# Substitution trials on a minibinder for yeast ketol-acid reductoisomerase

The target is the C-terminal knotted domain of mitochondrial ketol-acid reductoisomerase (KARI) from Saccharomyces cerevisiae.

Target sequence: TFEREVNSDLYGERGCLMGGIHGMFLAQYDVLRENGHSPSEAFNETVEEATQSLYPLIGKYGMDYMYDACSTTARRGALDWYPIFKNALKPVFQDLYESTKNGTETKRSLEFNSQPDYREKLEKELDTIRNMEIWKVGKEVRKLRPEN

Starting minibinder sequence: MSKSQKKYKKRLKKALKRAEKKLERIQKKTGEKSFQISRLLRNVRMGLNVADSISDDIDDFIIEDRFGLAEQLLRKFLDFLE

In silico complex, binder last:
């Protein structure tokens, strides 16, 4: 139905794909840093490997192909853990879908975007991201890629 | 950089170069069908770039961070051999 299409578009394109990926990378990075991995190591094991190797492989050949192409040890661990992540994340996505369905997300956007200092506040949010250790490290790691 | 760091950098680059050559031989024997081999080769080549970037011109904490990354990239190859 029209209403169902609108809800799925708002849910899928705005919150889950961008915010979900970003939050996942931050959580993954933080755990590695807390356990003694250096910033460049933590970035490489999370953002770099995912975006430069695994996601393109999944997109081109599918998830089953990606699992089959990995080492036996990596494949086993990932297969053991993906249901755990699904169960942990589904309630968050359900809350987000309800928030889009009931108009809360639209209201929040209108309230934020109607502020006189909207542009300044947005730039501060982007600057906060720009200054996060993970994204500062990412800038340096990108310079060292063999494809450059 | 200390004398020991410079010596370690040389050893690390040698290990990465040996890994690169071994992976290239494996890739030639198996053809292009193993993405695992292609990914390891990319990792080792990135490790060489990382090691080459370690110099007296960068801050000490960046030096340690780059050693860590190059070691990690080599470790992925060594783990593959096991």
């Amino acid at each position: 139905t029209f209403e169902r299409e609108v809800n799925s578009d708002l849910y899928g394109e705005r919150g889950c794909l961008m915010g979900g990926i970003h939050g996942m990378f931050l959580a993954q990075y933080d755990v590695l840093r807390e356990n003694g991995h250096s910033p460049s190591e933590a970035f490489n094991e999370t953002v770099e490997e995912a975006t430069q190797s695994l996601y393109p492989l999944i997109g081109k050949y599918g998830m089953d192909y990606m699992y089959d192409a990995c080492s036996t040890t990596a494949r086993r661990g990932a297969l053991d853990w993906y249901p755990i992540f699904k169960n942990a994340l589904k309630p968050v996505f359900q809350d987000l879908y309800e928030s889009t369905k009931n108009g809360t997300e639209t209201k929040r956007s209108l309230e934020f975007n109607s502020q006189p200092d909207y542009r300044e506040k947005l730039e501060k949010e982007l600057d906060t991201i720009r200054n996060m250790e993970i994204w500062k490290v990412g800038k340096e790691v990108r310079k060292l890629r063999p494809e450059n | 950089m200390s004398k020991s760091q410079k010596k370690y950098k040389k050893r690390l680059k040698k290990a990465l170069k040996r890994a690169e050559k071994k992976l290239e031989r494996i890739q030639k024997k198996t053809g292009e069908k193993s993405f695992q081999i292609s990914r390891l080769l990319r990792n080792v080549r990135m490790g060489l770039n990382v090691a080459d970037s370690i110099s007296d011109d960068i801050d000490d904490f960046i030096i340690e961070d780059r050693f860590g990354l190059a070691e990690q990239l080599l470790r992925k190859f060594l783990d593959f051999l096991e």

All structures here are predicted, and every binding outcome is computed from their interfaces rather than measured.

## Trial 1: R39K

Binder R39, on helix 2, forms a salt bridge with target E49 and rests against target S53, to which it hydrogen-bonds. When R39K is introduced into the starting design, predicted binding is essentially unchanged. Lysine keeps the salt bridge but loses target S53, which suggests that the serine contact is dispensable. The starting design remains the running best.

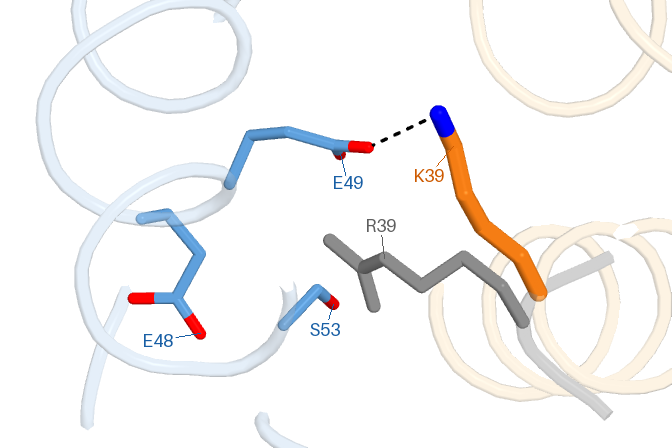
R39K with target E48, E49 and S53, showing the old side chain in gray, the new one in orange and target residues in blue. Each close-up shows one of several predicted models, with close polar atoms joined by dashes; the description keeps to bonds found in a majority of the models.

## Trial 2: M46Y

Binder M46, on helix 2, lies against target L144 and P146. The modeled interface after M46Y is plausibly as stable as before, and the substitution is not kept. Tyrosine retains those contacts, reaches target R145, and touches and hydrogen-bonds to target E48 and V141, the latter through its backbone. Its ring probably replaces methionine's nonpolar surface, while the added bonds bring no evident gain.

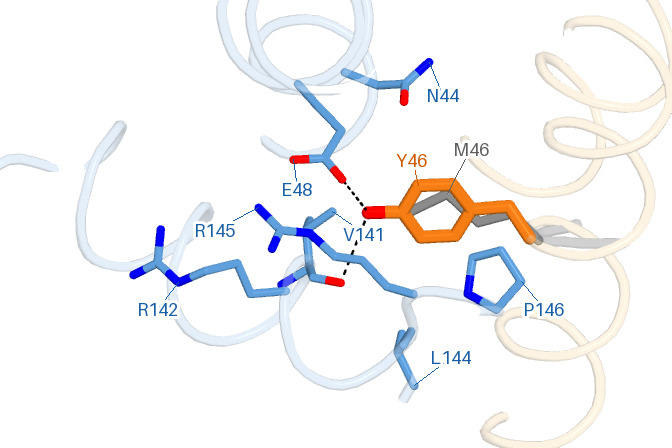
M46Y with target E48, V141, L144, R145 and P146.

## Trial 3: Q36S

Binder Q36, on helix 2, only grazes target A69 and S71. Modeling suggests that, upon Q36S, the binder loses much of its affinity for the target. The variant cannot be placed reliably on the target and is discarded. Glutamine's marginal contacts do not explain so large a loss, although serine's lower helix propensity may contribute.

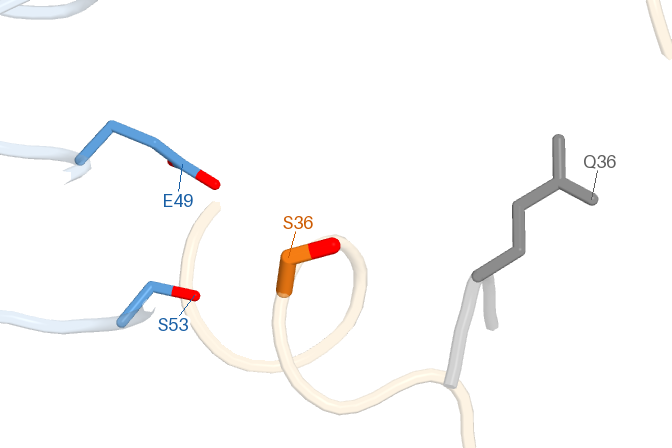
Q36S with target E49 and S53, the old binder superimposed on the new pose.

## Trial 4: Q72N

Binder Q72, on helix 3, lies against target E41 and E45 and hydrogen-bonds to target N44, E45 and the E41 backbone. When Q72N is introduced into the running best, predicted binding stays about the same. The shorter asparagine hardly reaches these residues, so the bonds may add little beyond what water supplies. Glutamine is retained.

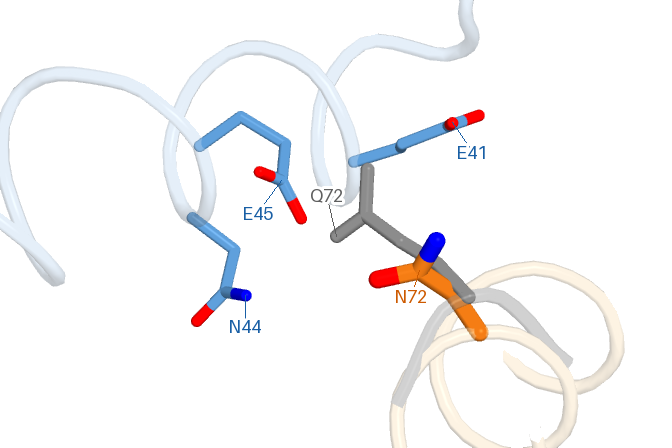
Q72N with target E41, N44 and E45.

## Trial 5: R39H

R39H replaces the binder arginine that engages target E49 and S53. The predicted interface is plausibly as stable as before, and the running best stands. Histidine hydrogen-bonds to both residues without a salt bridge. Together with R39K, this suggests that a polar link to target E49 suffices.

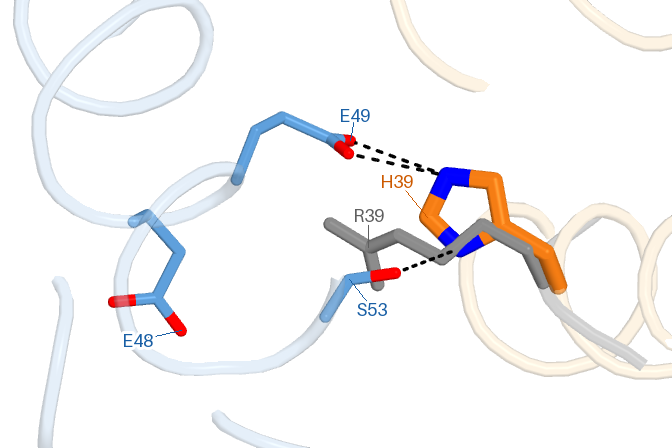
R39H with target E48, E49 and S53.

## Trial 6: R42S

Binder R42, on helix 2, forms salt bridges with target E48 and E147 and leans on target P146, near the like charge of target R145. Modeling suggests that, upon R42S, the binder loses affinity, so arginine stays. Serine forfeits the salt bridges and only brushes the proline. New contacts from binder R39 to target Q52 and from binder M46 to target V141 apparently cannot replace the charge pairing.

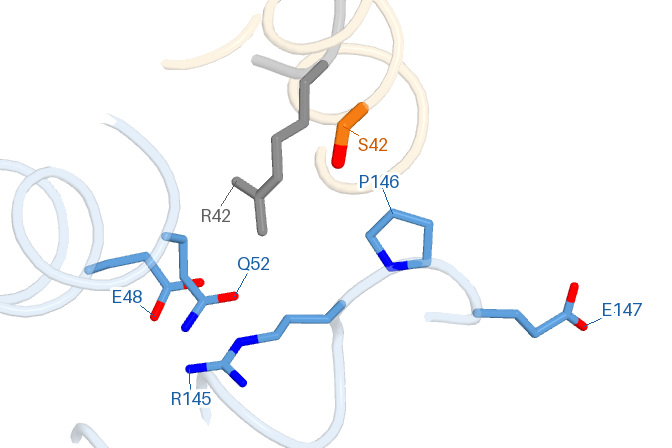
R42S with target E48, R145, P146 and E147.

## Trial 7: F35E

Binder F35, on helix 2, contacts target L57. When F35E enters the running best, computed binding is essentially unchanged, and the substitution is not kept. Glutamate lies against target L57 and Y65, so an aromatic ring seems unnecessary. Shifts elsewhere may cancel out: among them, binder F61 gains contact with target P39, while binder R42 loses its salt bridge to target E147.

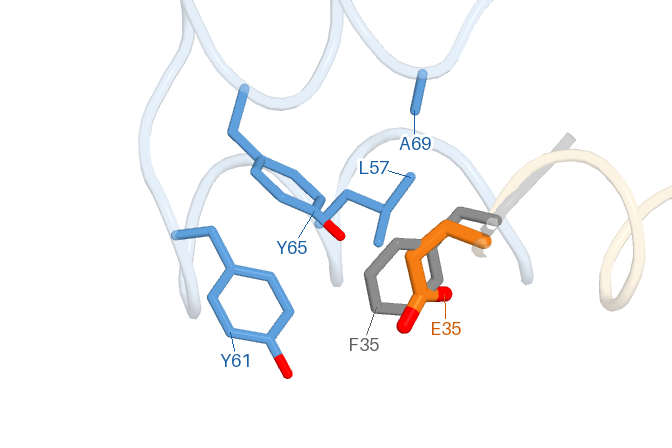
F35E with target L57, Y61, Y65 and A69.

## Trial 8: K33F

Binder K33, in the loop before helix 2, makes only glancing contact with target Y65. The modeled interface after K33F is plausibly less stable, and lysine stays. No dependable bound arrangement emerges, so contacts cannot explain the loss. A bulky hydrophobic ring may simply suit this loop poorly.

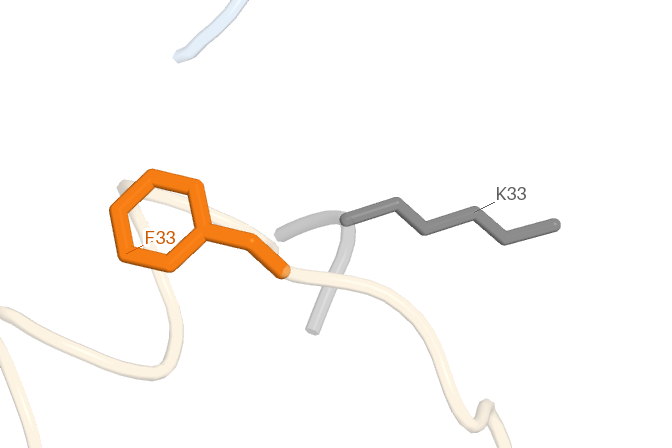
K33F, with no target residue close enough to be drawn.

## Trial 9: G68A

Binder G68, within helix 3, scarcely reaches target E41. Modeling suggests that, upon G68A, the binder gains affinity, and the variant becomes the running best. Alanine only skims target S38 and E41, while binder F35 gains contact with target L54. Because alanine favors a helix much more than glycine does, a steadier helix 3 is a likely reason.

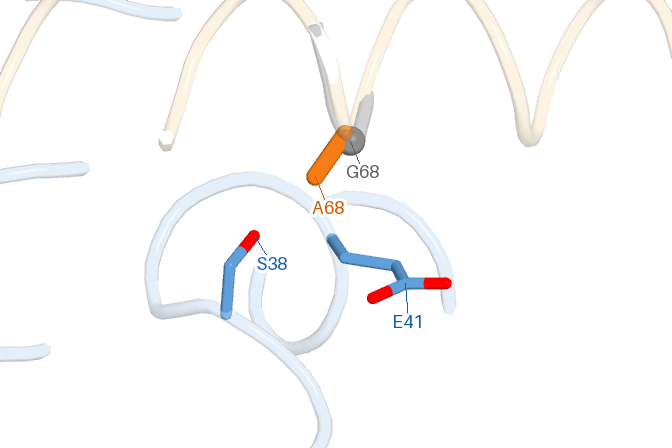
G68A with target S38 and E41.

## Trial 10: T30Y, I58Q and L69F

Binder T30 on helix 1 and I58 in a loop have no persistent target contacts, whereas L69 on helix 3 sits against target S40 and N44. When T30Y, I58Q and L69F are introduced together, predicted binding improves, and all three are carried forward.

Binder F69 keeps leucine's contacts and extends to target V141, and binder M46 gains contact with target R145. Binder Y30 and Q58 do not engage the target. Fuller packing by the ring is a reasonable explanation, but this trial does not separate the three contributions.

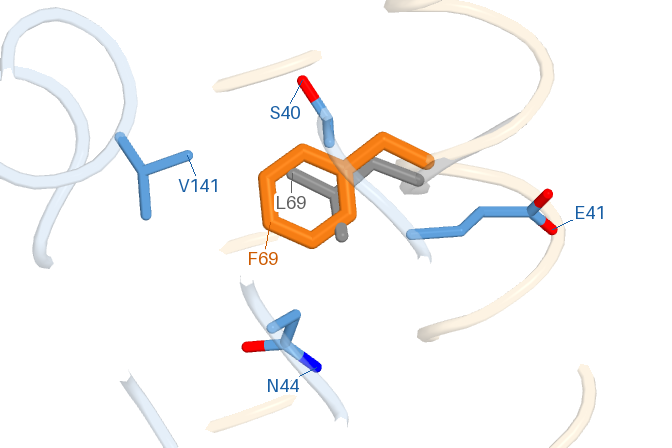
L69F with target S40, E41, N44 and V141.

## Trial 11: R42Y, M46L and F69L

Binder R42 pairs with target E48 and E147, binder M46 covers target L144, R145 and P146, and binder F69 meets target S40, N44 and V141. The computed interface after R42Y, M46L and F69L is plausibly less stable, and the set is dropped.

Tyrosine hydrogen-bonds to target E48 and touches target Q52 and P146, but the salt bridges disappear. Binder L46 lacks the contact with target R145, and binder L69 that with target V141. Lost charge pairing and thinner packing may both contribute.

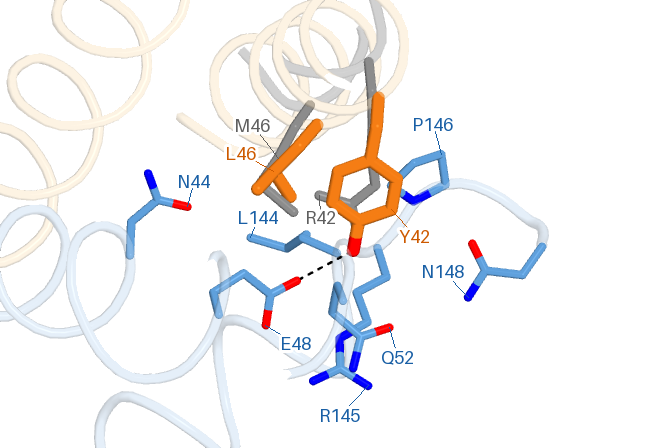
R42Y and M46L with target E48, Q52, L144, R145 and P146.

## Trial 12: K76Y

Binder K76, on helix 3, forms a salt bridge with target E45. Modeling suggests that, upon K76Y, the binder retains its affinity. Tyrosine hydrogen-bonds to the same glutamate, so a neutral donor appears to serve about as well as a positive charge. The running best keeps lysine.

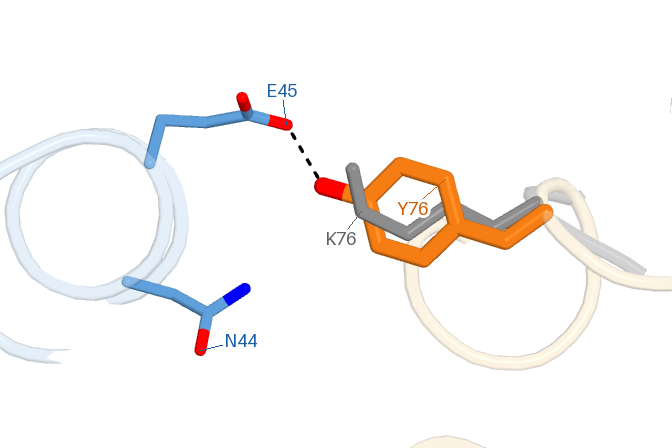
K76Y with target N44 and E45.

## Trial 13: S4A, Y8R and L81M

Binder S4 and Y8 on helix 1 and L81 on helix 3 make no lasting contact with the target. When S4A, Y8R and L81M are introduced, predicted binding is essentially unchanged, and none is kept. The new residues also stay off the interface, which probably accounts for the result.

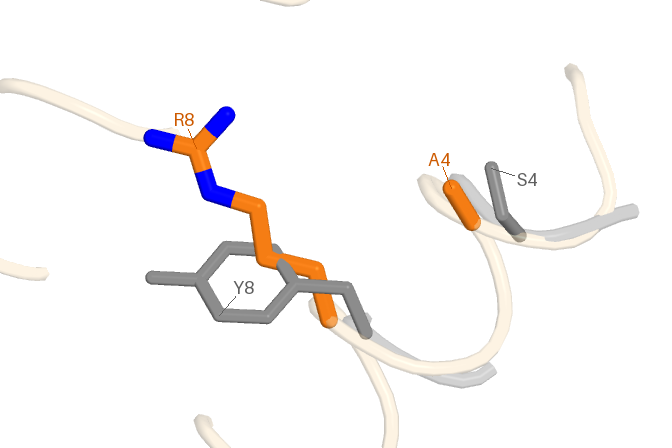
S4A and Y8R, with no target residue near enough to be shown.

## Trial 14: A68E

In the running best, binder A68 rests against target E41. The modeled interface after A68E is probably less stable, though the result is uncertain, and alanine stays. Glutamate contacts target S38 but places its negative charge near target E41, making repulsion a likely cause. Binder R66 also loses its salt bridge with target E140, and binder V50 its contact with target L144.

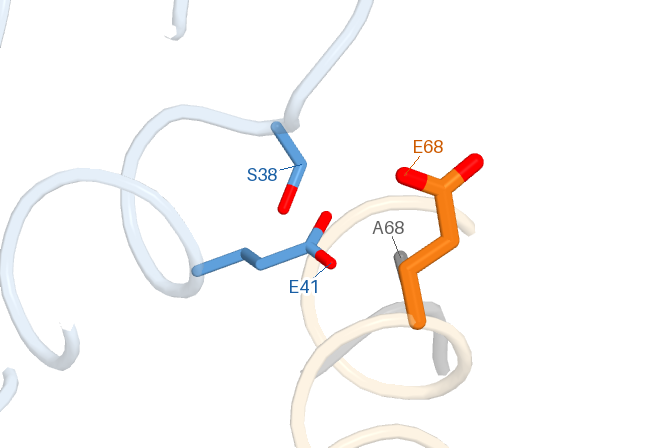
A68E with target S38 and E41.

## Trial 15: R42Y

R42Y, now alone, replaces the binder arginine that bridges target E48 and E147 beside P146. Modeling suggests that the binder probably loses affinity, and the substitution is set aside. Tyrosine keeps only the proline contact. As with serine, the likely cost is leaving the target's glutamates without this positive partner.

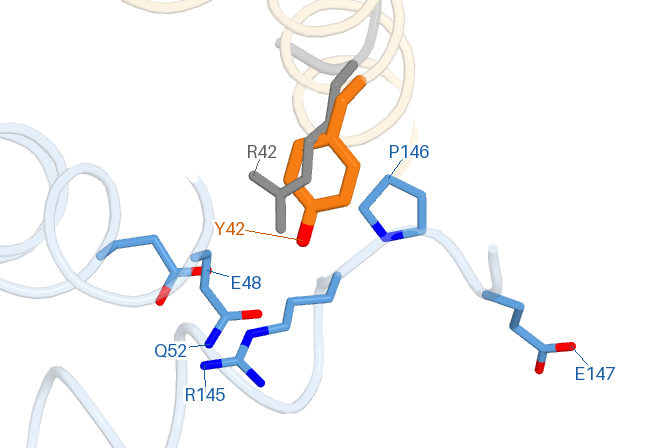
R42Y with target E48, Q52, R145, P146 and E147.

## Trial 16: M46D

Binder M46 spans target L144, R145 and P146. When M46D is introduced into the running best, predicted binding is greatly weakened, and methionine stays. Aspartate forms a salt bridge with target R145 but leaves the leucine and proline, and binder R42 loses target E147. A short, charged side chain appears ill suited to this largely nonpolar patch, even with a countercharge available.

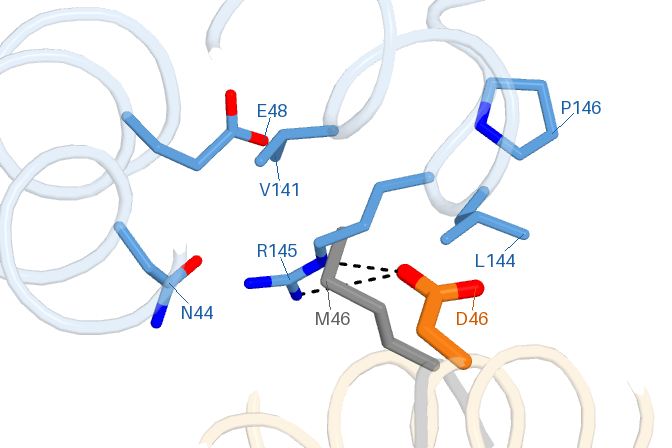
M46D with target E48, L144, R145 and P146.

## Trial 17: S4A, R39H and R42Y

Binder S4 has no regular target partner, binder R39 engages target E49 and S53, and binder R42 pairs with target E48 and E147. The predicted interface after S4A, R39H and R42Y is plausibly less stable, and the running best stands.

Histidine hydrogen-bonds to target E49 and tyrosine touches target P146, but neither forms a salt bridge. Earlier trials point to R42Y as the likeliest cause, although removing both positive charges may add to the cost.

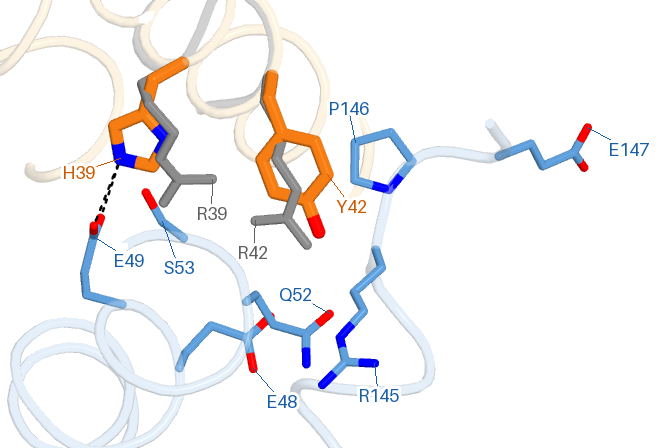
R39H and R42Y with target E48, E49, S53, P146 and E147.

## Trial 18: M46Q

M46Q replaces the binder methionine lying across target L144, R145 and P146. Modeling suggests that the binder loses affinity, and the substitution is dropped. Glutamine keeps these contacts and hydrogen-bonds to the backbone of target V141, while binder R39 and R42 lose some packing. Since tyrosine is tolerated and aspartate is not, the position seems to need substantial nonpolar surface as well as reach.

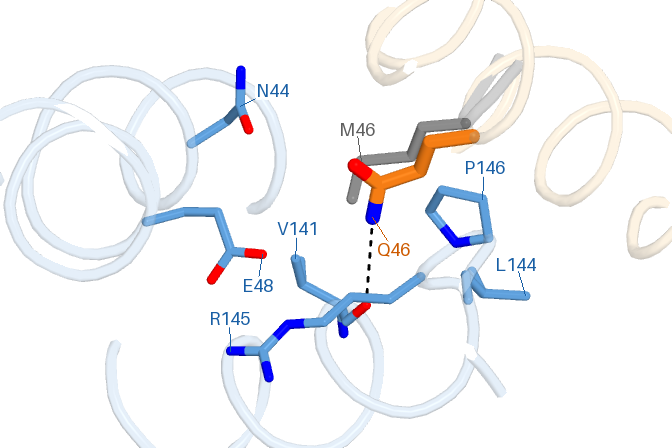
M46Q with target V141, L144, R145 and P146.

## Trial 19: K22A

Binder K22, on helix 1, has no sustained contact with the target. When K22A is introduced, predicted binding improves slightly, and the variant becomes the running best. Alanine likewise stays off the interface, while binder D65 settles against target S38. The contacts do not clearly explain the gain, which may be an indirect effect of helix stability or overall charge.

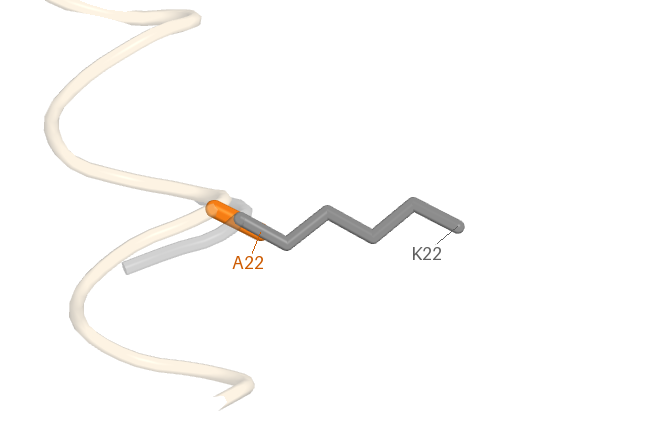
K22A, with no target residue within drawing range.

## The final design

The best design overall carries K22A, T30Y, I58Q, G68A and L69F. Its predicted binding is far better than that of the starting design, and its interface is modeled with moderate confidence.

Final sequence: MSKSQKKYKKRLKKALKRAEKALERIQKKYGEKSFQISRLLRNVRMGLNVADSISDDQDDFIIEDRFAFAEQLLRKFLDFLE

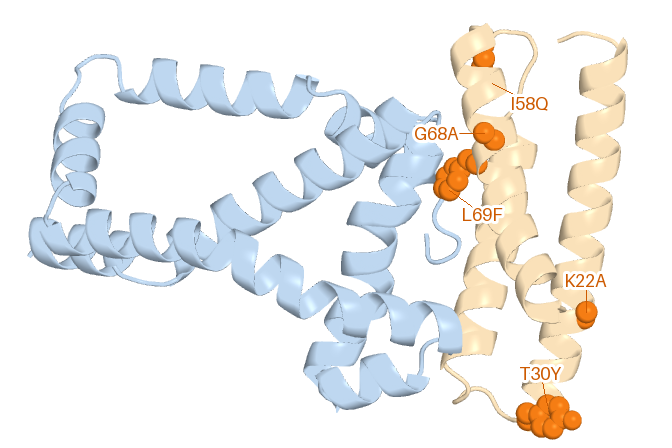
The final complex, with the target in pale blue, the binder in pale orange and side chains that differ from the start as orange spheres.

## What the target wants from a binder

Binder helices 2 and 3 carry the interface. On helix 2, the predictions favor arginine at position 42 to pair with target E48 and E147, and a large, mostly nonpolar side chain at 46, methionine or tyrosine, against target residues 144 to 146. On helix 3, they favor alanine at 68 beside target E41. Phenylalanine at 69 reaches target V141, though its support comes only from combined substitutions.

Other binder positions are more permissive. Arginine, lysine or histidine at 39 can meet target E49, and lysine or tyrosine at 76 can meet target E45. Position 35 accepts glutamate, and 72 accepts asparagine. Binder N49 and V50 against target L144, binder D65 against target S38 and S40, and binder R66 against target E140 also form part of the interface but remain untested.

The predictions disfavor serine and probably tyrosine at binder position 42, aspartate or glutamine at 46, and probably glutamate at 68. They also disfavor Q36S and K33F, even though the original residues make little contact with the target.